# Fitting a nanobody to the strands and loops of ribosomal protein uL24

A site where charged side chains, small hydrophobic patches and exposed backbone sit close together poses an awkward chemical problem: a binder has to cover the greasy parts without stranding the polar groups beside them. Here that site was on the bacterial large ribosomal subunit protein uL24, and the binder was a 124-residue nanobody (VHH). All structures and binding effects below were computed, not measured.

Target sequence: MAKLKLKSGDSVIVTAGDHKGMEGTVLRVFLEKNKAIVEGVNLVKKHEKPSAANPQGGITEKEAPIHISNLSLKDPKSGEATRVGYKMEGDKKVRFAKKSNQVL

Starting nanobody: QVQLQESGGGLVQPGGSLRLSCAASGFTFSTRIMSWVRQAPGEGREWVSGISSDGGETDYADSVKGRFTIARDNVKNTLYLLMDSLKSDDTAVYYCAKVRRGLSYNDINGMDSWGQGTQVTVSS

Modelled complex:
């Protein structure tokens, strides 16, 4: 019974939702909410009012969390979305891309 | 490797116009806030203008508002600064800068990549 477990640093492809087809690197995973922040995906703008930390205010952009059900790991050989398997490498359990058998 | 290369600077008379370009490579240009920053001789760096990743929002320092226009072409991965009504006070090296994720376009310390700059000189 394999369960997708994303890690920071993983390359992913968005497979569903408003951002389908986009690709990026996982920056952070929120396990309790089943969400992740993916670089370049689901960018939102925030208008910053003047404050002590930012006296001029301005506009920032950053990625908002996206549900992990919308994500697939990217196969390092083909560059396409892949399902994930698990295998033992010595005494450690590691992930591998099922499409190419590459350890993730 | 992030690379930013400015061009289009030169010598102009007061009241003149220039168009600066910045060719970007080595990152996904269309997902990043970009800024222009300038540095006059003997002075610190001064933020000039910023533009959101999709180009839909722009902002300018008060000193250039109404005279400069920032634009971007996300297909050609190019940032522009259109400068009109140039004054001698606009003389500076102009830098293209990539803004770090989550930081404001006007936070110079939040810019993680810079070009080598292009000289703009406004003199009679």

Numbering runs sequentially along each chain and follows no antibody scheme. Each variant was made from, and compared with, the best design up to that point, called the parent sequence.

## The three CDRs against the target's strands

The first variant was S53P+D54N, in CDR2. Binder S53 hydrogen-bonded to target E61 through both backbone and side chain, while binder D54 formed a salt bridge with target K45 and lay near the like charge of E61. With this pair, the binder was expected to bind less tightly. No reliable pose emerged, but proline has neither a backbone NH nor a hydroxyl and asparagine has no charge, so either mutation could have cost polar contacts.

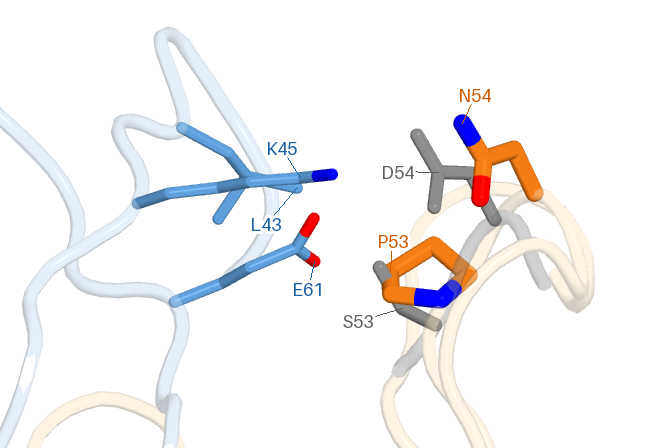
S53P+D54N beside target L43, K45 and E61, with old side chains in gray, new ones in orange and target residues in blue. In every panel, a dashed line is a polar contact in that particular model; the description keeps to bonds found in a majority of the models.

E57I+N106D changed binder E57 in CDR2, which hydrogen-bonded to target H47 and rested on I59, and binder N106 in CDR3, which hydrogen-bonded to the backbone of target G57. The combination was predicted to be detrimental to binding. The variant could not be placed with confidence, so the loss of those hydrogen bonds was only a plausible explanation.

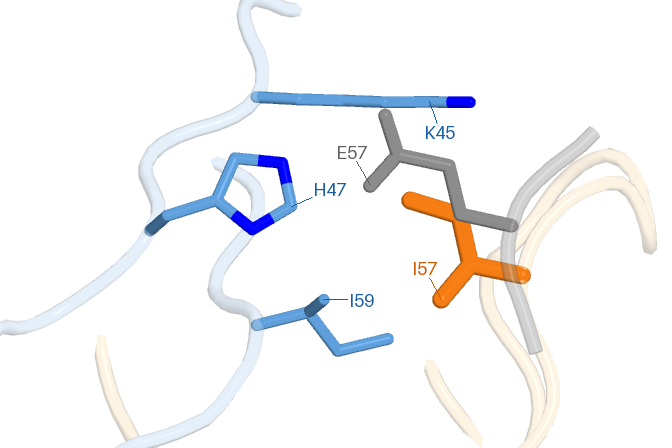
E57I with target K45, H47 and I59.

T31M replaced a CDR1 threonine that sat against target G40 and L43. It was modelled as a weaker binder than the parent sequence. Its pose was uncertain, though methionine may have been too long for a spot so near the target backbone.

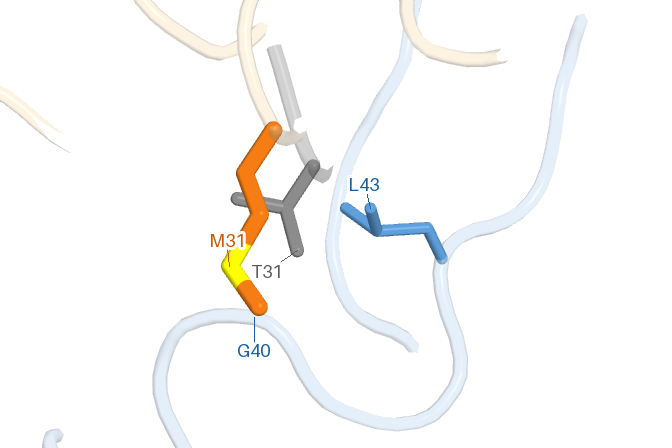
T31M next to target G40 and L43.

I33H+Y105I altered two packing residues: I33 in CDR1 lay against target T60 and E61, and Y105 in CDR3 against target G58 and I59. According to the model, the pair likely diminished binding. Both mutations could have disturbed the fit along this strand, but there was no dependable structure to check.

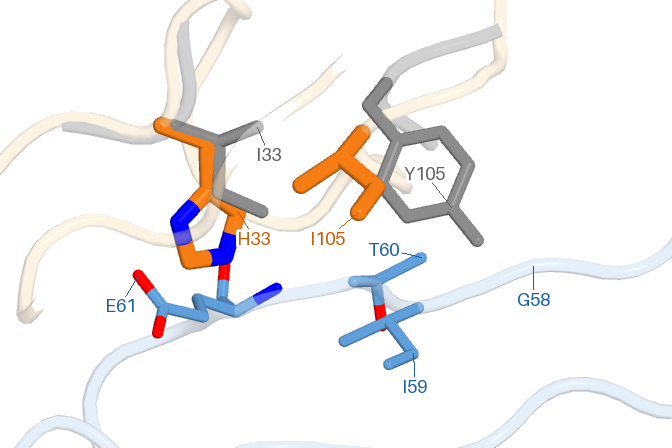
I33H+Y105I laid onto the earlier design's pose, with target G58, I59, T60 and E61.

R101Y replaced the CDR3 arginine that formed salt bridges with target E39 and E63 and also leaned on L27 and K62. With tyrosine there, the binder was expected to bind less tightly. The model settled on no convincing pose, and the simplest inference was that a neutral ring could not stand in for a positive charge between two carboxylates.

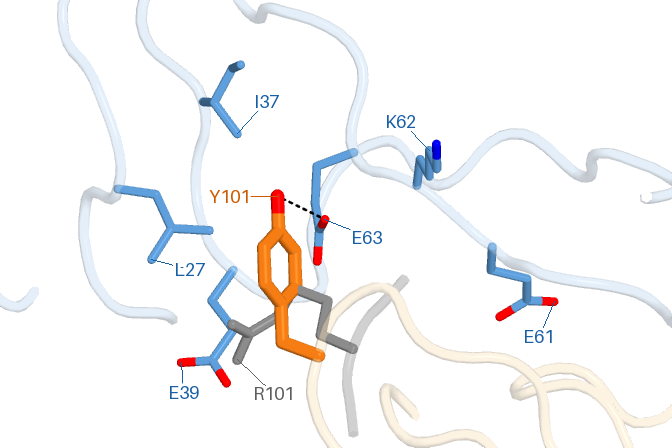
R101Y among target L27, I37, E39, E61, K62 and E63.

S52Y+S53N enlarged two CDR2 serines, of which S52 only grazed target K45 and E61, while S53 hydrogen-bonded to E61. The pair was predicted to harm binding. The new contacts could not be established, though crowding around target E61 was a reasonable guess.

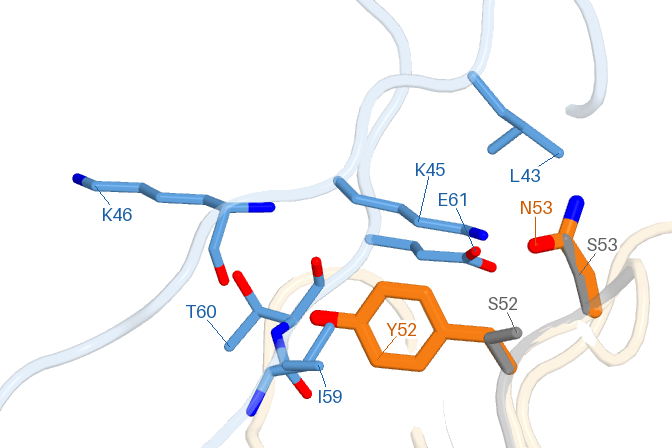
S52Y+S53N laid onto the earlier design's pose, with target L43, K45, K46, I59, T60 and E61.

S52T+Y105M added a methyl group to that lightly engaged serine and swapped the tyrosine on target G58 and I59 for a flexible side chain. This variant was a stronger predicted binder and became the parent sequence. Binder T52 packed against target K45, and binder M105 both touched target I59 and made a backbone-to-backbone hydrogen bond with it. Binder S104 gained contact with target G58, while binder E57 came off target I59. Snugger packing and backbone pairing probably helped, although the two mutations' contributions could not be separated.

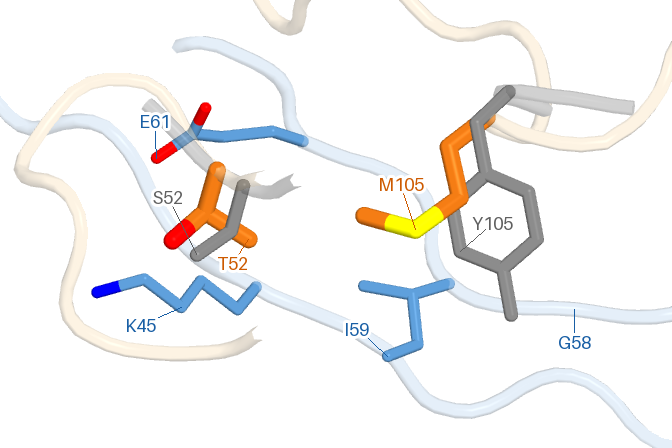
S52T+Y105M with target K45, G58, I59 and E61.

## CDR2 and its neighbors around target K45 and I59

I33A+D54I trimmed the CDR1 side chain lying on target T60 and E61 and removed the aspartate paired with target K45. By the model's account, it likely had little effect on binding, and it was not kept. Binder A33 only brushed E61, whereas binder I54 packed against target L43, V44, K45 and E61 and hydrogen-bonded to E61 through its backbone. New packing and relief of charge repulsion may have offset the lost salt bridge and other contacts.

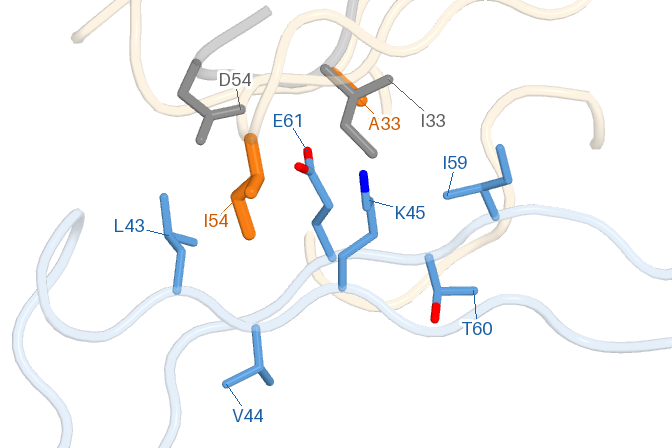
I33A+D54I with target L43, V44, K45, I59, T60 and E61.

D59P changed a CDR2 aspartate that hardly reached target I59. The binder was expected to bind about as tightly, so the parent sequence stayed. Binder P59 and E57 both settled against target I59, and binder R32 gained a salt bridge with target E63, but binder S104 lost its contacts with target G57 and G58. The gains and losses apparently cancelled.

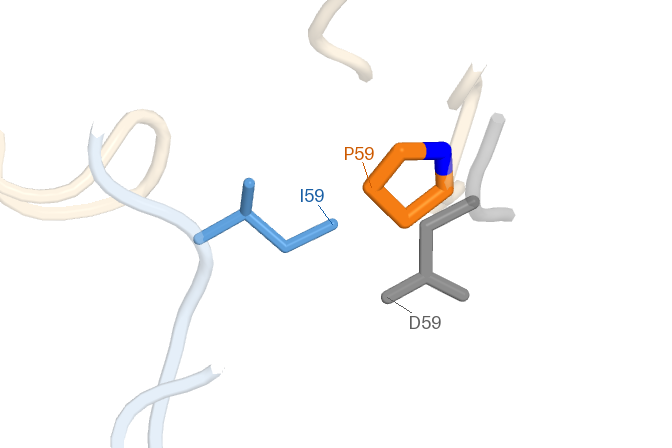
Binder mutation D59P beside target I59.

D54Y put an aromatic ring in place of the aspartate that bridged to target K45. It was predicted to be detrimental to binding. The tyrosine merely skimmed target M22, G40 and L43, which suggested that it gave up the salt bridge without the compensating packing that isoleucine had made.

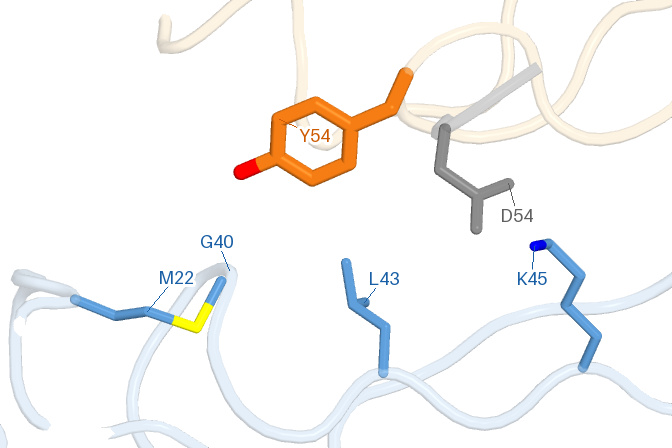
D54Y with target M22, G40, L43 and K45.

## CDR3 at the target's loop, and the flanking CDRs

S104P+I108L changed two CDR3 residues. Binder S104 hydrogen-bonded to the backbone of target G57 and touched G58, while binder I108 had only marginal contact with target Q56. The variant was modelled as about equally effective and was set aside. P104 lay against target G58 and T60, perhaps trading a hydrogen bond for packing, and L108 made no consistent contact.

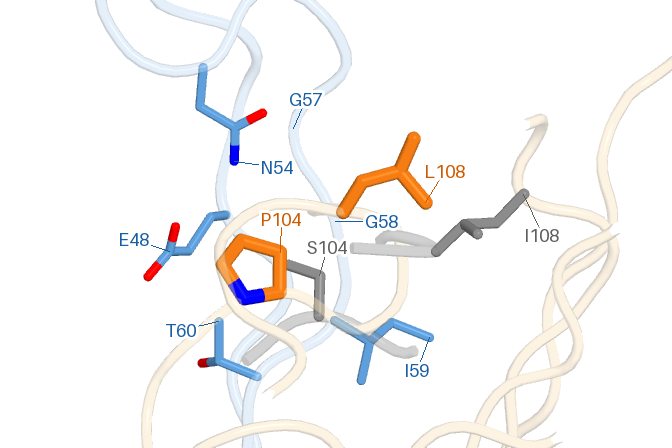
S104P+I108L with target E48, N54, G57, G58, I59 and T60.

M105I+N106Y replaced the methionine paired with target I59 and an asparagine that, in this parent sequence, sat loosely by target Q56, G57 and G58. The model indicated that the pair likely weakened binding. Binder I105 kept the backbone hydrogen bond and packing with I59, and Y106 covered target G57 and G58, but binder S104 lost its packing on G58. The ring may have displaced its neighbor, though the contacts did not clearly explain the result.

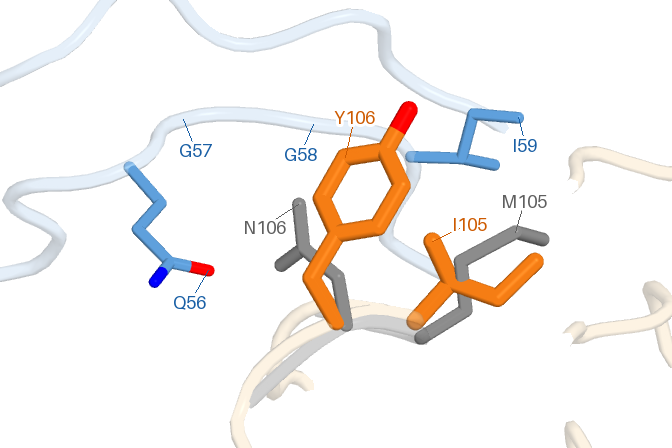
M105I+N106Y with target Q56, G57, G58 and I59.

T58I+S104I introduced isoleucine at a CDR2 position on the fringe of target I59 and at the CDR3 serine that contacted target G57 and G58. With both, the binder was expected to bind more tightly, and this became the parent sequence. Binder I58 remained peripheral, but I104 nestled against target E48, N54, G57, G58 and T60, and binder N106 gained a hydrogen bond to target N54. The contacts pointed to broad hydrophobic packing outweighing the serine's hydrogen bond, although S104I was not tested alone.

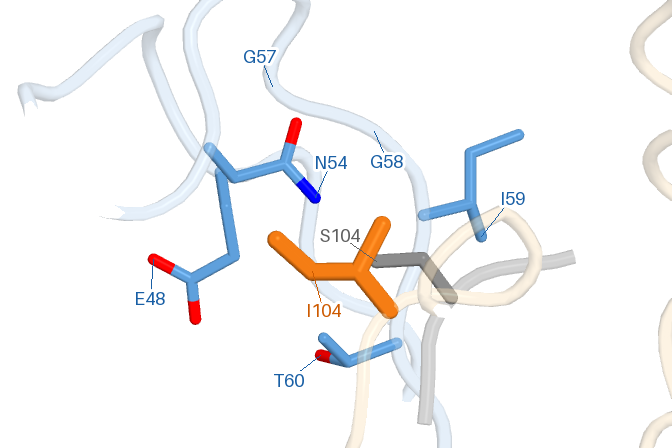
S104I among target E48, N54, G57, G58, I59 and T60.

T31S+E57F shortened the CDR1 threonine resting on target G40 and replaced the CDR2 glutamate that lay against target K45 and H47 and hydrogen-bonded to the histidine. The pair was predicted to be severely detrimental. Binder S31 made only glancing contacts, and F57 packed against target I59, while binder M105 lost its own packing there. Binder T28 picked up target E39, but this probably could not repay the lost hydrogen bond and looser fit. Either mutation could have contributed.

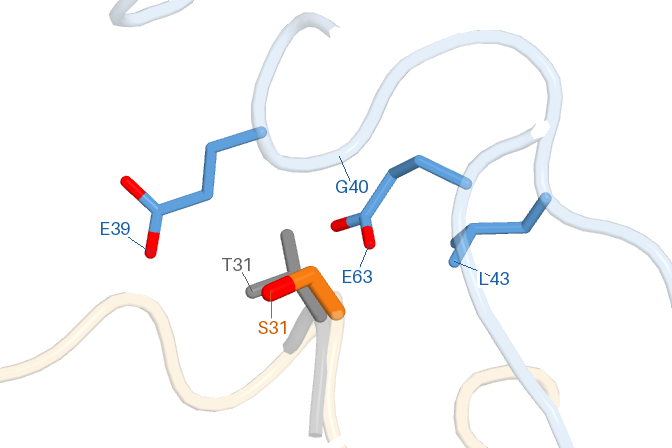
T31S with target E39, G40, L43 and E63.

I58T+I104G restored the threonine near target I59 and deleted the side chain that reached across target E48, N54, G57, G58 and T60. It was a far weaker predicted binder than the parent sequence. Binder T58 stayed marginal, G104 scarcely met the target, and binder N106 lost its hydrogen bonds to target N54 and G57. This again suggested that bulk at position 104 supplied packing and steadied CDR3, though position 58 had changed too.

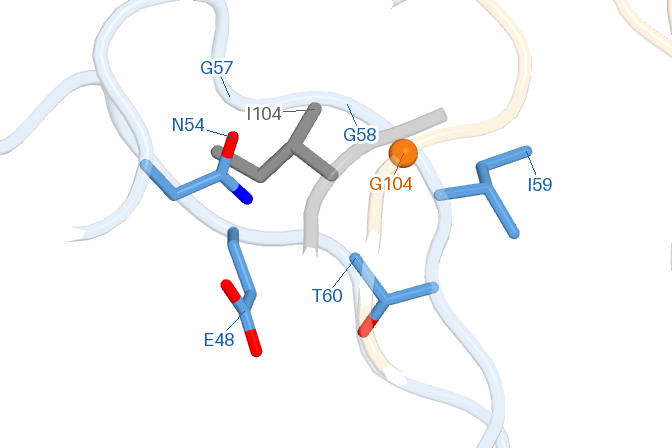
I104G with target E48, N54, G57, G58, I59 and T60.

## CDR1 over target T60 and E61

I33V took one carbon off the isoleucine lying against target T60 and E61. According to the model, it likely enhanced binding, and it was carried forward. Binder V33 still packed against E61 but no longer against T60, and binder E57 shifted its packing from target H47 to I59 while keeping its hydrogen bond to H47. Valine may have let the neighboring loop sit better while preserving contact that alanine had mostly lost.

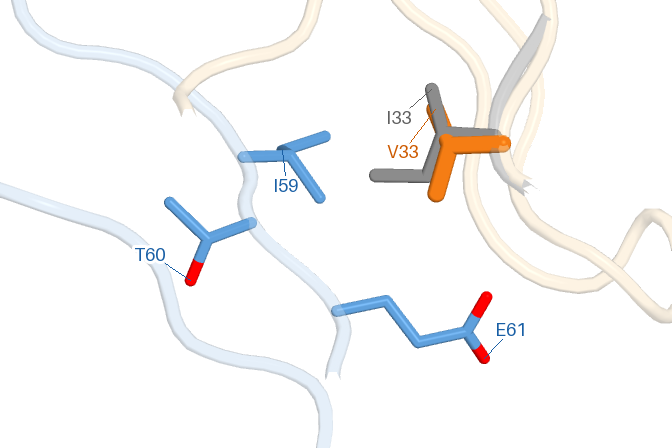
I33V beside target I59, T60 and E61.

## The interface as a whole

The best design overall carried I33V+S52T+T58I+S104I+Y105M. It was predicted to bind far better than the starting nanobody, with moderate confidence in the modelled interface.

Final sequence: QVQLQESGGGLVQPGGSLRLSCAASGFTFSTRVMSWVRQAPGEGREWVSGITSDGGEIDYADSVKGRFTIARDNVKNTLYLLMDSLKSDDTAVYYCAKVRRGLIMNDINGMDSWGQGTQVTVSS

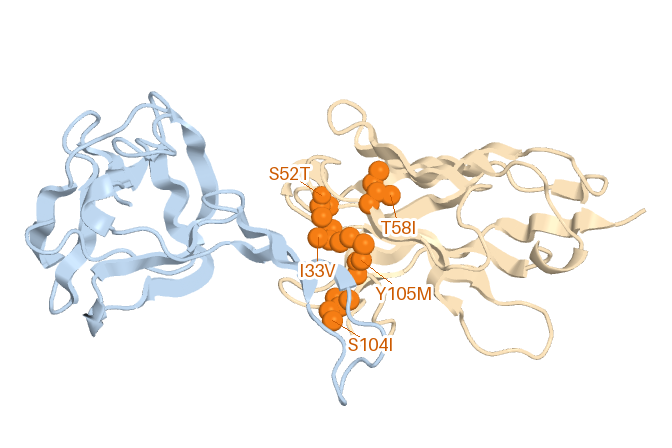
The whole final complex, with the target in pale blue, the binder in pale orange and side chains that differ from the start as orange spheres.

The predictions favored a binder that followed the target strand from G58 to E63, pairing backbone with backbone through binder G102 at target E61 and binder M105 at target I59. Around that pairing they favored matched polar groups: binder R101 between target E39 and E63, binder S53 on target E61, binder E57 on target H47, and binder N106 at the target loop containing N54, Q56 and G57. Binder position 54 suited an aspartate facing target K45, although isoleucine was tolerated alongside I33A.

For packing, the preferred binder side chains were small and beta-branched at 31, 33 and 52, larger and hydrophobic at 104, and flexible at 105. Of the mutations kept, only I33V was shown to help the prediction on its own. The predictions argued against losing the charge at 101, lengthening 31 to methionine or stripping 104 to glycine. They also argued against new aromatic rings, since every variant that put one at 52, 54, 57, 101 or 106, alone or with a second mutation, was computed to bind less well.